Designing a helical minibinder against a YolD-like protein

A protein surface that mixes greasy side chains with amides, charges and exposed backbone sets a binder two tasks: bury the nonpolar parts snugly, and offer partners to the polar groups that lose water in the process. Such was the site on this target, a YolD-like family protein from an Acholeplasmataceae bacterium. All structures and binding effects described here were model predictions, and none was an experimental finding.

Target sequence: MPSKERRGKWQAFDALEGFKHSLKEAESERERIPRPTLLPDKIEEMNRIMQNALAEEKTLKITYYRDGYLNKAEGKIEKFDPAVNKIKIRGVGIKLRDIIDIEE

Starting binder, 93 residues: ELEREISREAKKLYSKFEKLFARFMKKLKAGAGAAKKKKRLKKLIKANMLAFAFLMVREPDAKDREKLKKKRFKRFKEELEEEEEEEEEEEED

This is the structural model for those sequences.
């Protein structure tokens, strides 16, 4: 049972070389991507930002993954629906698991 | 499947959050600022429920989800006690 130390992750170097190409591709057409993998520290950071924003009614910029694409929503959290684990921002329902980035 | 399992677990925990919250609300007496205190406490429970759900939906291991439930519920209790202390401070002379 593999548990932890897989081979070293591919390094940022692959991402760096890909950035030049993705800049052009982003202007041309959207490509499907796999669901991003998030580090635990990133998840905890997003959790803190979201908690604070809900308590203080702050506007958030949320990036979320859906069907192979990244999408963005900006606004205050209007609702949290625990039955389906979604939040609502400006009428858009977003699954919590699909959130990959949060900024204030 | 995993998503449904997590949702069922979350519903049970939300019920525990609400019961604890109701007990604290019974301690809160009518008075100056009671409406503000009530509003703040309602925000607190929503924020804790959201924070809990956010972590839970990303944790596939049932044992680790159980640890998260215990830890977050304990923290919620502590935050309610801290809110009582902050309310006392906001009632400045």
């Amino acid at each position: 049972m593999p548990s932890k130390e897989r081979r070293g992750k591919w390094q940022a170097f692959d991402a760096l070389e890909g950035f030049k190409h993705s800049l052009k591709e982003a202007e041309s057409e959207r490509e499907r991507i796999p669901r991003p993998t998030l580090l635990p520290d990133k998840i905890e950071e997003m959790n803190r930002i979201m908690q604070n924003a809900l308590a203080e009614e702050k506007t958030l910029k949320i990036t979320y993954y859906r069907d192979g694409y990244l999408n963005k929503a900006e606004g205050k959290i209007e609702k949290f629906d625990p039955a389906v684990n979604k939040i609502k921002i400006r009428g858009v329902g977003i699954k919590l698991r699909d959130i990959i980035d949060i900024e204030e | 499947e995993l998503e449904r399992e997590i949702s069922r677990e979350a519903k049970k925990l939300y019920s525990k959050f609400e019961k604890l919250f109701a007990r604290f609300m019974k301690k809160l007496k009518a008075g100056a600022g009671a409406a503000k205190k009530k509003k703040r406490l309602k925000k607190l429970i929503k924020a804790n429920m959201l924070a809990f759900a956010f972590l839970m939906v990303r944790e596939p291991d049932a044992k680790d989800r159980e640890k998260l439930k215990k830890k977050r519920f304990k923290r919620f209790k502590e935050e309610l006690e801290e809110e009582e202390e902050e309310e006392e401070e906001e009632e400045e002379d």

The binder's second helix made most of the initial contacts. Its F54 sat among target I43, M46, N47, M50, L96 and I99, its L50 lay against target M50, L54, F80 and L96, and its R58 reached the target backbone. The first helix touched target P82 and N85. Each mutant was compared with the parent sequence, meaning the best design up to that point, and every swap refers to the binder.

F54K/R58Y was expected to be a far weaker binder. It could not be placed on the target with confidence. Lysine put a charge where phenylalanine had filled a mostly nonpolar pocket, and tyrosine removed the arginine that had hydrogen-bonded to the backbone of target L96 and I99. Either could have been costly.

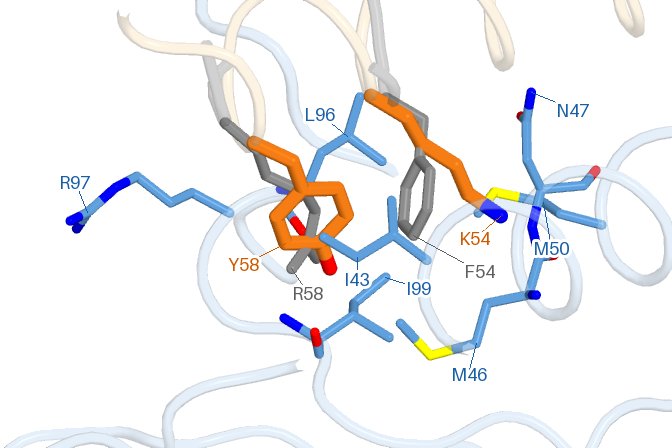
F54K/R58Y laid onto the parent's pose near target M50, L96 and I99, with old side chains gray, new ones orange and target residues blue. Only one of the repeated predictions is pictured each time, with dashes for its possible hydrogen bonds; a bond that most other predictions lack is treated as absent in the text.

S7Y/K43R was favored by the calculation and became the parent sequence. In the second helix, R43 kept the lysine's salt bridge to target E57, added a hydrogen bond to the backbone of target A55, and rested against both. Binder A47 also settled against target L54 and A55. In the first helix, Y7 traded serine's hydrogen bond to target N85 for contact with target A83. Arginine's broad, donor-rich tip plausibly helped, though the swaps were not separated.

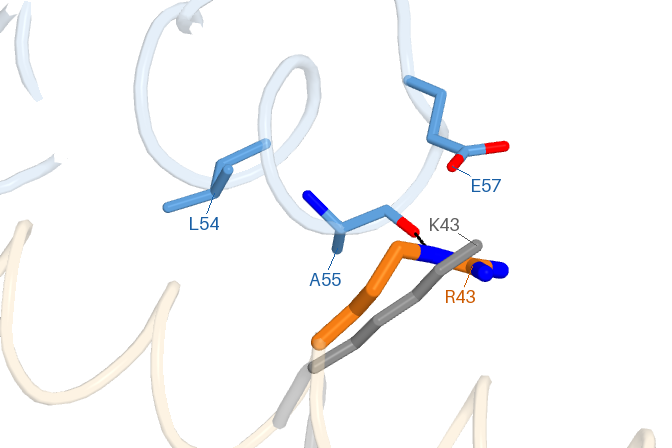
K43R beside target L54, A55 and E57.

Y7L/A47W was expected to hurt. L7 touched target A83 and V84, but W47 kept only target L54 of the alanine's neighbors, losing Q51 and A55. Binder R43 lost its backbone hydrogen bond too. Despite some new contacts elsewhere, the bulky ring may have crowded a close approach between helices.

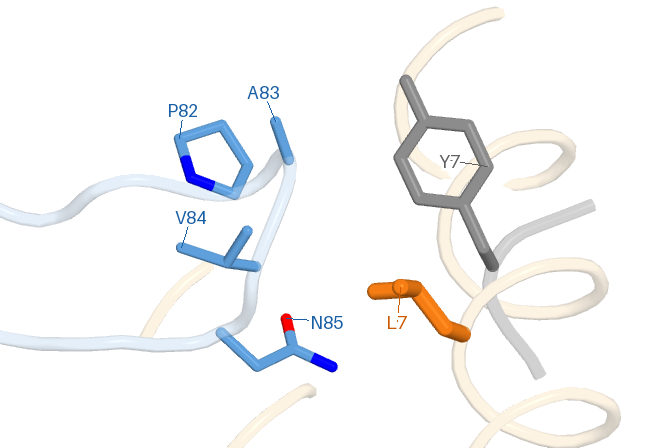
Y7L beside target P82, A83, V84 and N85.

For A10K/N48H the predicted effect was positive, and this mutant took over as parent. Alanine 10 in the first helix had made no lasting contact, whereas lysine reached far enough to hydrogen-bond to target N85 and the backbone of target P82. Binder position 48 only grazed target Q51 before and after, making lysine the likelier contributor.

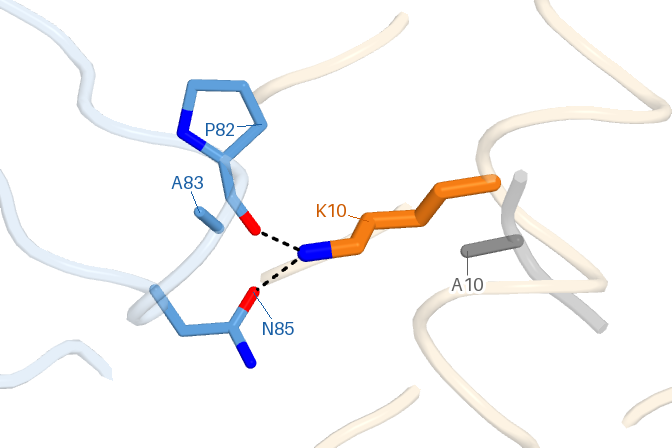
A10K with target P82, A83 and N85.

Y7F/A53S was disfavored by the calculation. F7 leaned on target A83, which the tyrosine by then only brushed, and S53 met target F80 as alanine had. A hydroxyl may have suited that aromatic neighbor poorly, but the contacts offered no clear explanation.

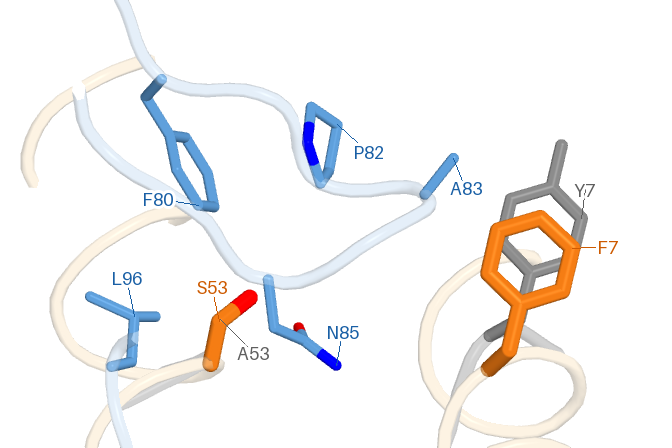
Y7F/A53S near target F80, A83 and L96.

A51L/F54T was predicted to be very harmful. No reliable binding arrangement emerged. Threonine was probably too short and polar to fill the phenylalanine's pocket, while leucine added bulk where binder A51 had sat against target Q51.

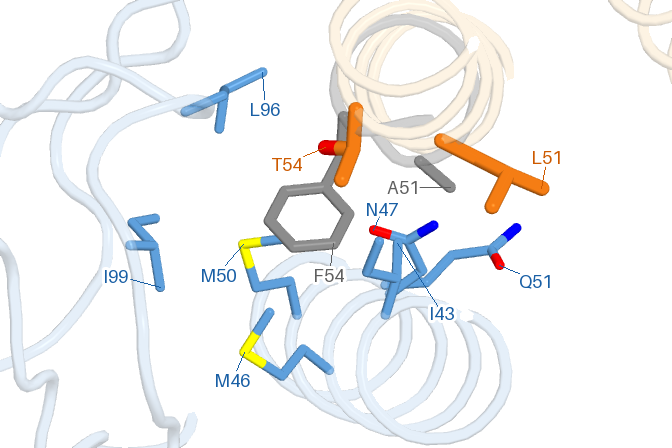
A51L/F54T near target M50, Q51 and L96.

The calculation strongly disfavored F54H/R72K. Again the complex was too uncertain to read. Histidine kept a ring at binder position 54, but a smaller, more polar one. The other swap replaced a third-helix arginine that had hydrogen-bonded to target Q51.

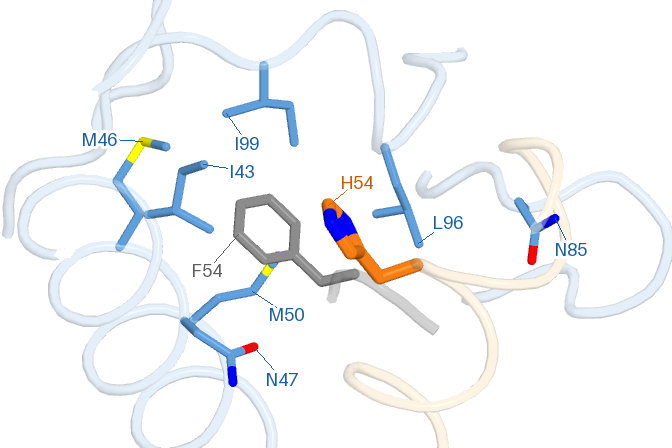
F54H laid onto the parent's pose among target M46, M50, L96 and I99.

K46R/A47V was expected to be a weaker binder. Binder position 46 remained marginal to the interface, and V47 kept alanine's contacts with target Q51, L54 and A55. However, binder L50 lost target I87, and binder R72 lost its bond to target Q51. The branched valine may have nudged the helix out of position.

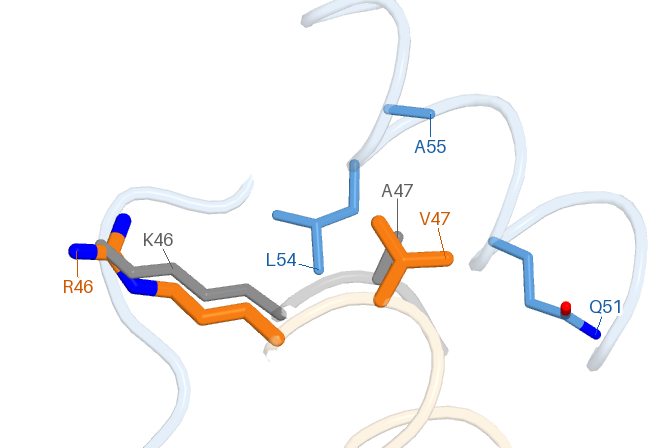
K46R/A47V near target Q51, L54 and A55.

The predicted effect of F54L/L55Q was strongly negative. Leucine still touched target M46, N47 and L96 but no longer reached I43, M50 or I99, suggesting that greasiness without the ring's size and shape was insufficient. Q55 only skimmed target N47, against which the original leucine had nestled.

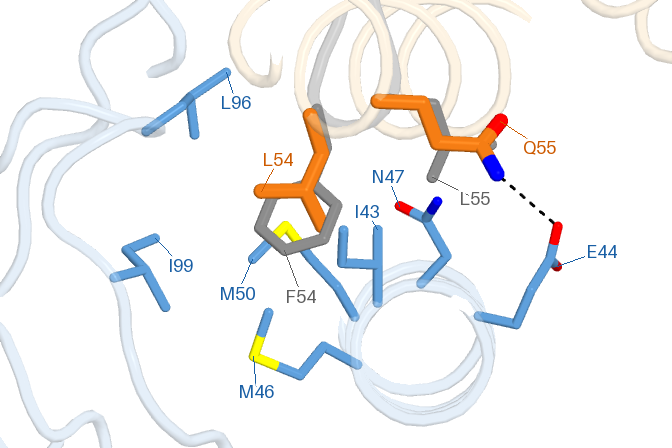
F54L/L55Q near target I43, N47, M50 and L96.

M49F/R58K was expected to hurt badly. Binder position 49 hardly met target F80 with either side chain. K58 retained the charge and the hydrogen bonds to the backbone of target R97 and I99, but lost the one to target L96. Arginine's forked tip can span more carbonyls than lysine's single amine, which may explain part of the drop.

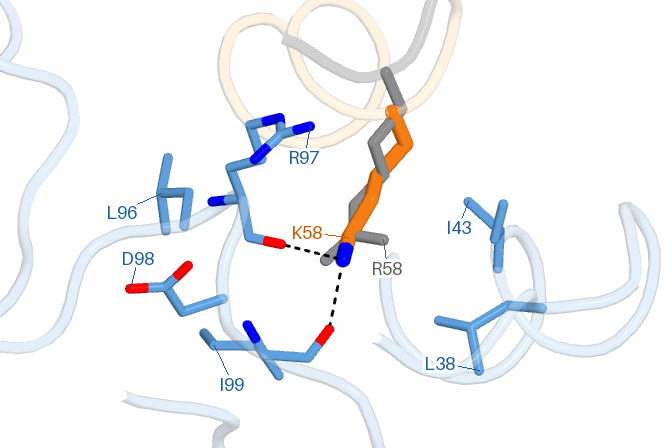
R58K beside target L96, R97 and I99.

K10R/A51Y was heavily disfavored by the calculation. The binder had no trustworthy placement. Arginine could in principle have donated hydrogen bonds to target P82 and N85 as lysine did, so suspicion fell more on the large tyrosine facing target Q51. That reading agreed with the earlier mutant containing A51L.

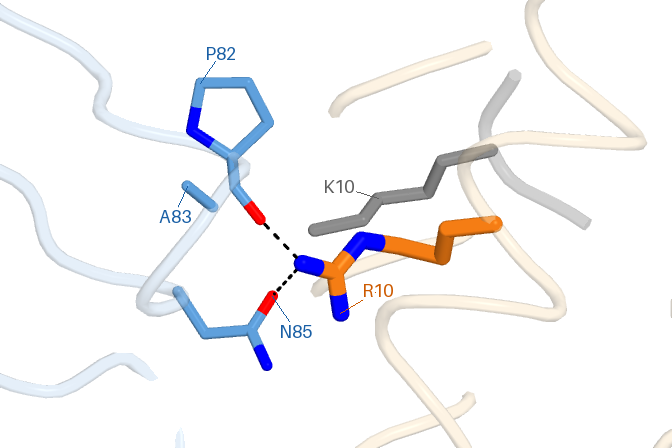
K10R near target P82, A83 and N85.

R43H/F54M was expected to be a much weaker binder. Flexible methionine preserved most of the pocket contacts but missed target I43. The shorter H43 lost the bond to target A55 and scarcely reached target E57, while binder A47 and L50 both came away from target L54. The damage could have begun at either swap.

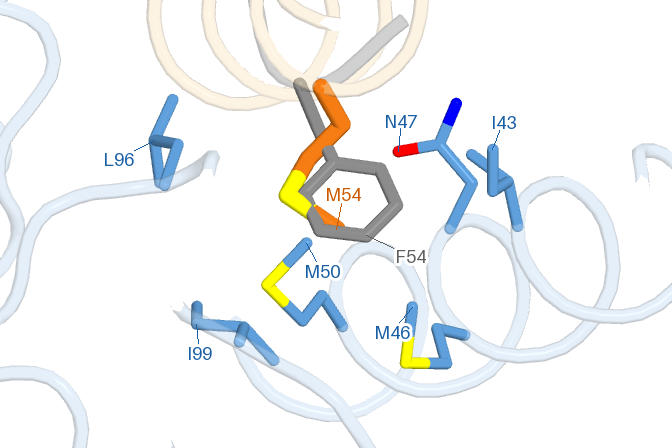
F54M among target I43, M46, M50, L96 and I99.

A53G/L55K was predicted to do serious harm. K55 formed a salt bridge with target E44 but gave up leucine's contact with target N47. Glycine, a poor helix former, lost the contact with target F80, and binder L50 parted from target I87 and L96. The new charge pair apparently could not repay the lost packing.

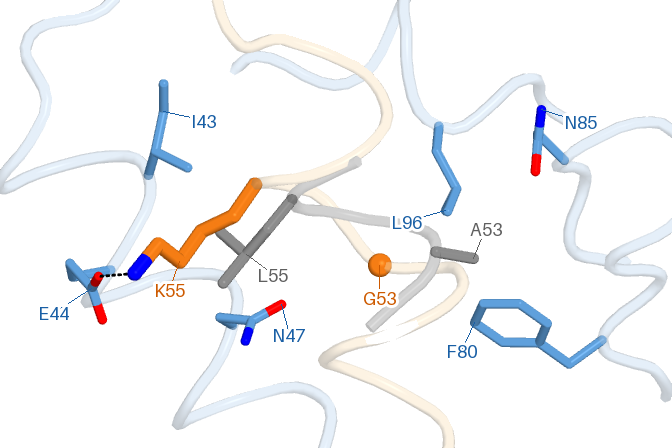
A53G/L55K near target E44, N47, F80 and L96.

For R43K/R72H the predicted effect was negative. K43 made a salt bridge to target E57 and touched target A55, but lacked arginine's backbone hydrogen bond. H72 no longer held target Q51. Each swap thus removed a hydrogen bond at the rim of the site.

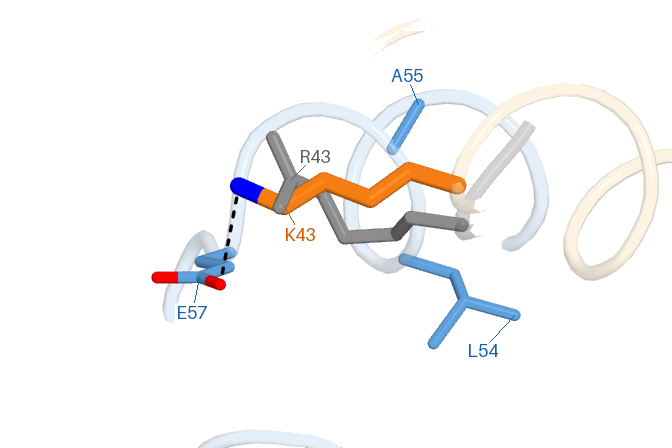
R43K beside target L54, A55 and E57.

M49R/R72I was expected to hurt a great deal. R49 stayed as peripheral to target F80 as methionine had been, and isoleucine could not replace the hydrogen bond to target Q51. Binder R75 also ended up near target R48, a possible repulsion, though these changes did not clearly account for so large a loss.

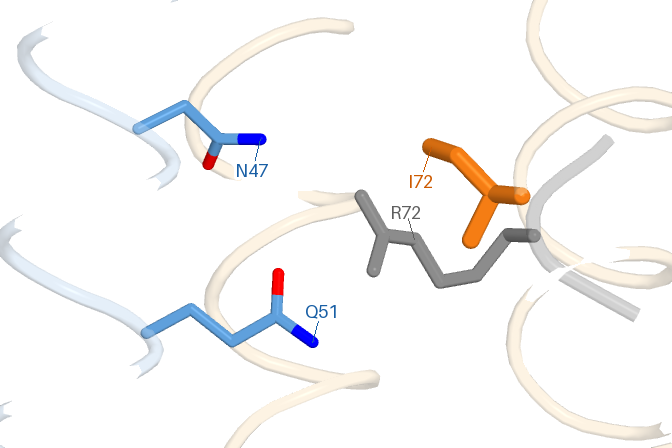
R72I near target N47 and Q51.

R58M/R72I was strongly disfavored by the calculation. M58 lay against target L38, I43 and R97, but with no side-chain donors it surrendered all of arginine's backbone hydrogen bonds. I72 lost the bond to target Q51, although binder R75 picked that partner up. The abandoned backbone carbonyls seemed the likelier problem.

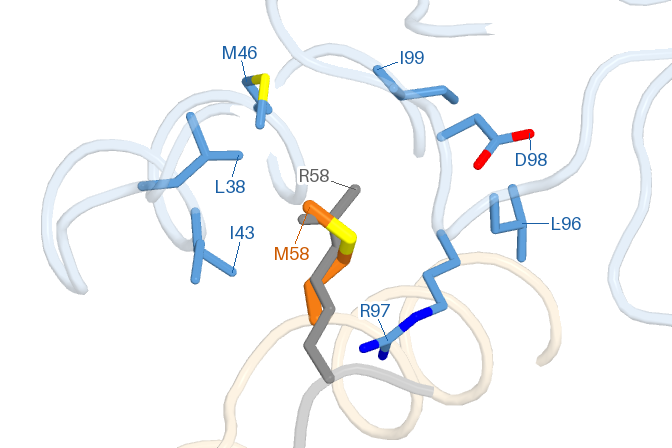
R58M near target L38, I43, L96, R97 and I99.

The predicted effect of A53S/R58P was severely negative. No dependable complex was found. Serine again brought a hydroxyl toward target F80, while proline removed the arginine's hydrogen bonds and probably disrupted the binder's main contact helix.

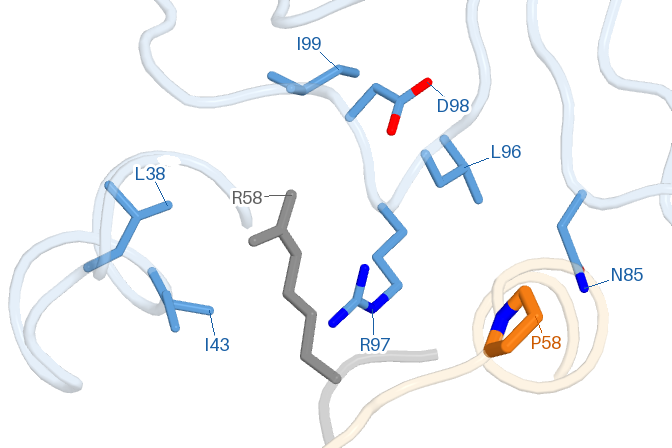
R58P laid onto the parent's pose near target L96, R97 and I99.

Y7A/I45L was expected to be a stronger binder, and it became the parent sequence. Y7 had only brushed target A83, and neither A7 nor either residue at binder position 45 made a persistent target contact. The interface did not explain the gain. Alanine and leucine both favor helices, so a steadier binder was one possibility.

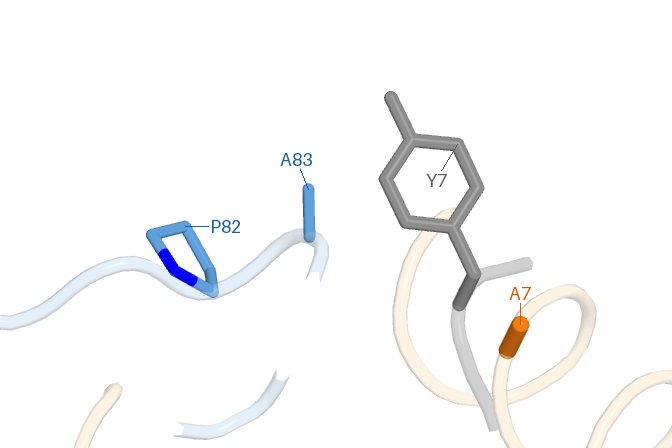
Y7A near target P82 and A83.

R40K/V57E was predicted to be harmful. Binder position 40 stayed clear of the target. E57 on the binder gained hydrogen bonds to target N85 and R97 but lost valine's contact with target L96, and binder R58 stopped packing against target R97. Stripping water from a carboxylate may have cost more than the new bonds returned.

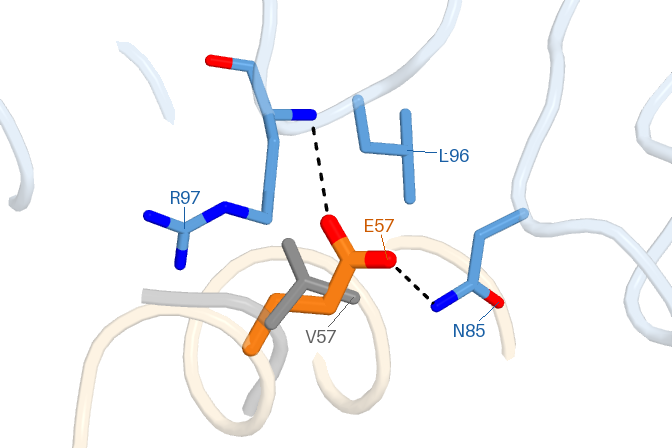
V57E beside target N85, L96 and R97.

The best design overall was the Y7A/I45L mutant, which differed from the start by S7A/A10K/K43R/I45L/N48H. It had a confidently modelled interface and was expected to be a far stronger binder than the starting design.

Final binder: ELEREIAREKKKLYSKFEKLFARFMKKLKAGAGAAKKKKRLKRLLKAHMLAFAFLMVREPDAKDREKLKKKRFKRFKEELEEEEEEEEEEEED

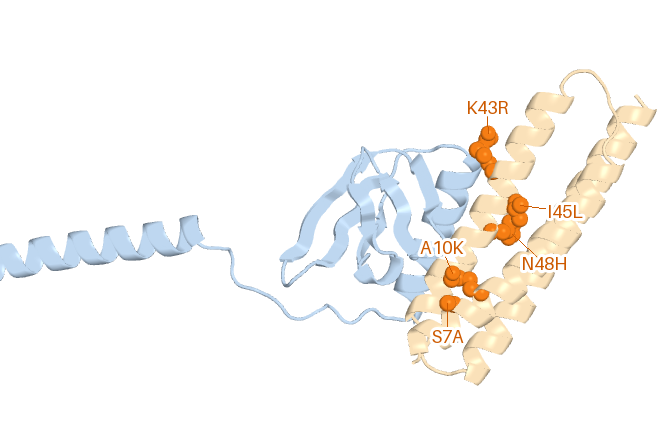
The final complex, with the target pale blue, the binder pale orange and side chains that differ from the start as orange spheres.

The predictions favored a binder whose second helix carried a nonpolar core: phenylalanine at 54 in the pocket around target M46, M50, L96 and I99, flanked by L50, L55 and V57. They favored alanine at binder positions 47, 51 and 53, where the target came close. Around that core they favored long hydrogen-bond donors: binder R58 for the backbone of target L96, R97 and I99, R43 for target A55 and E57, K10 for target P82 and N85, and R72 for target Q51. Binder position 7 needed no large side chain.

Because the swaps came in pairs, these preferences were inferences, best supported at binder positions 54 and 58, where every replacement belonged to a far poorer mutant. The changes to avoid, by the same predictions, were shrinking or polarizing F54, replacing R58 even with lysine, adding bulk at 47 or 51, and trading nonpolar packing for a new charge.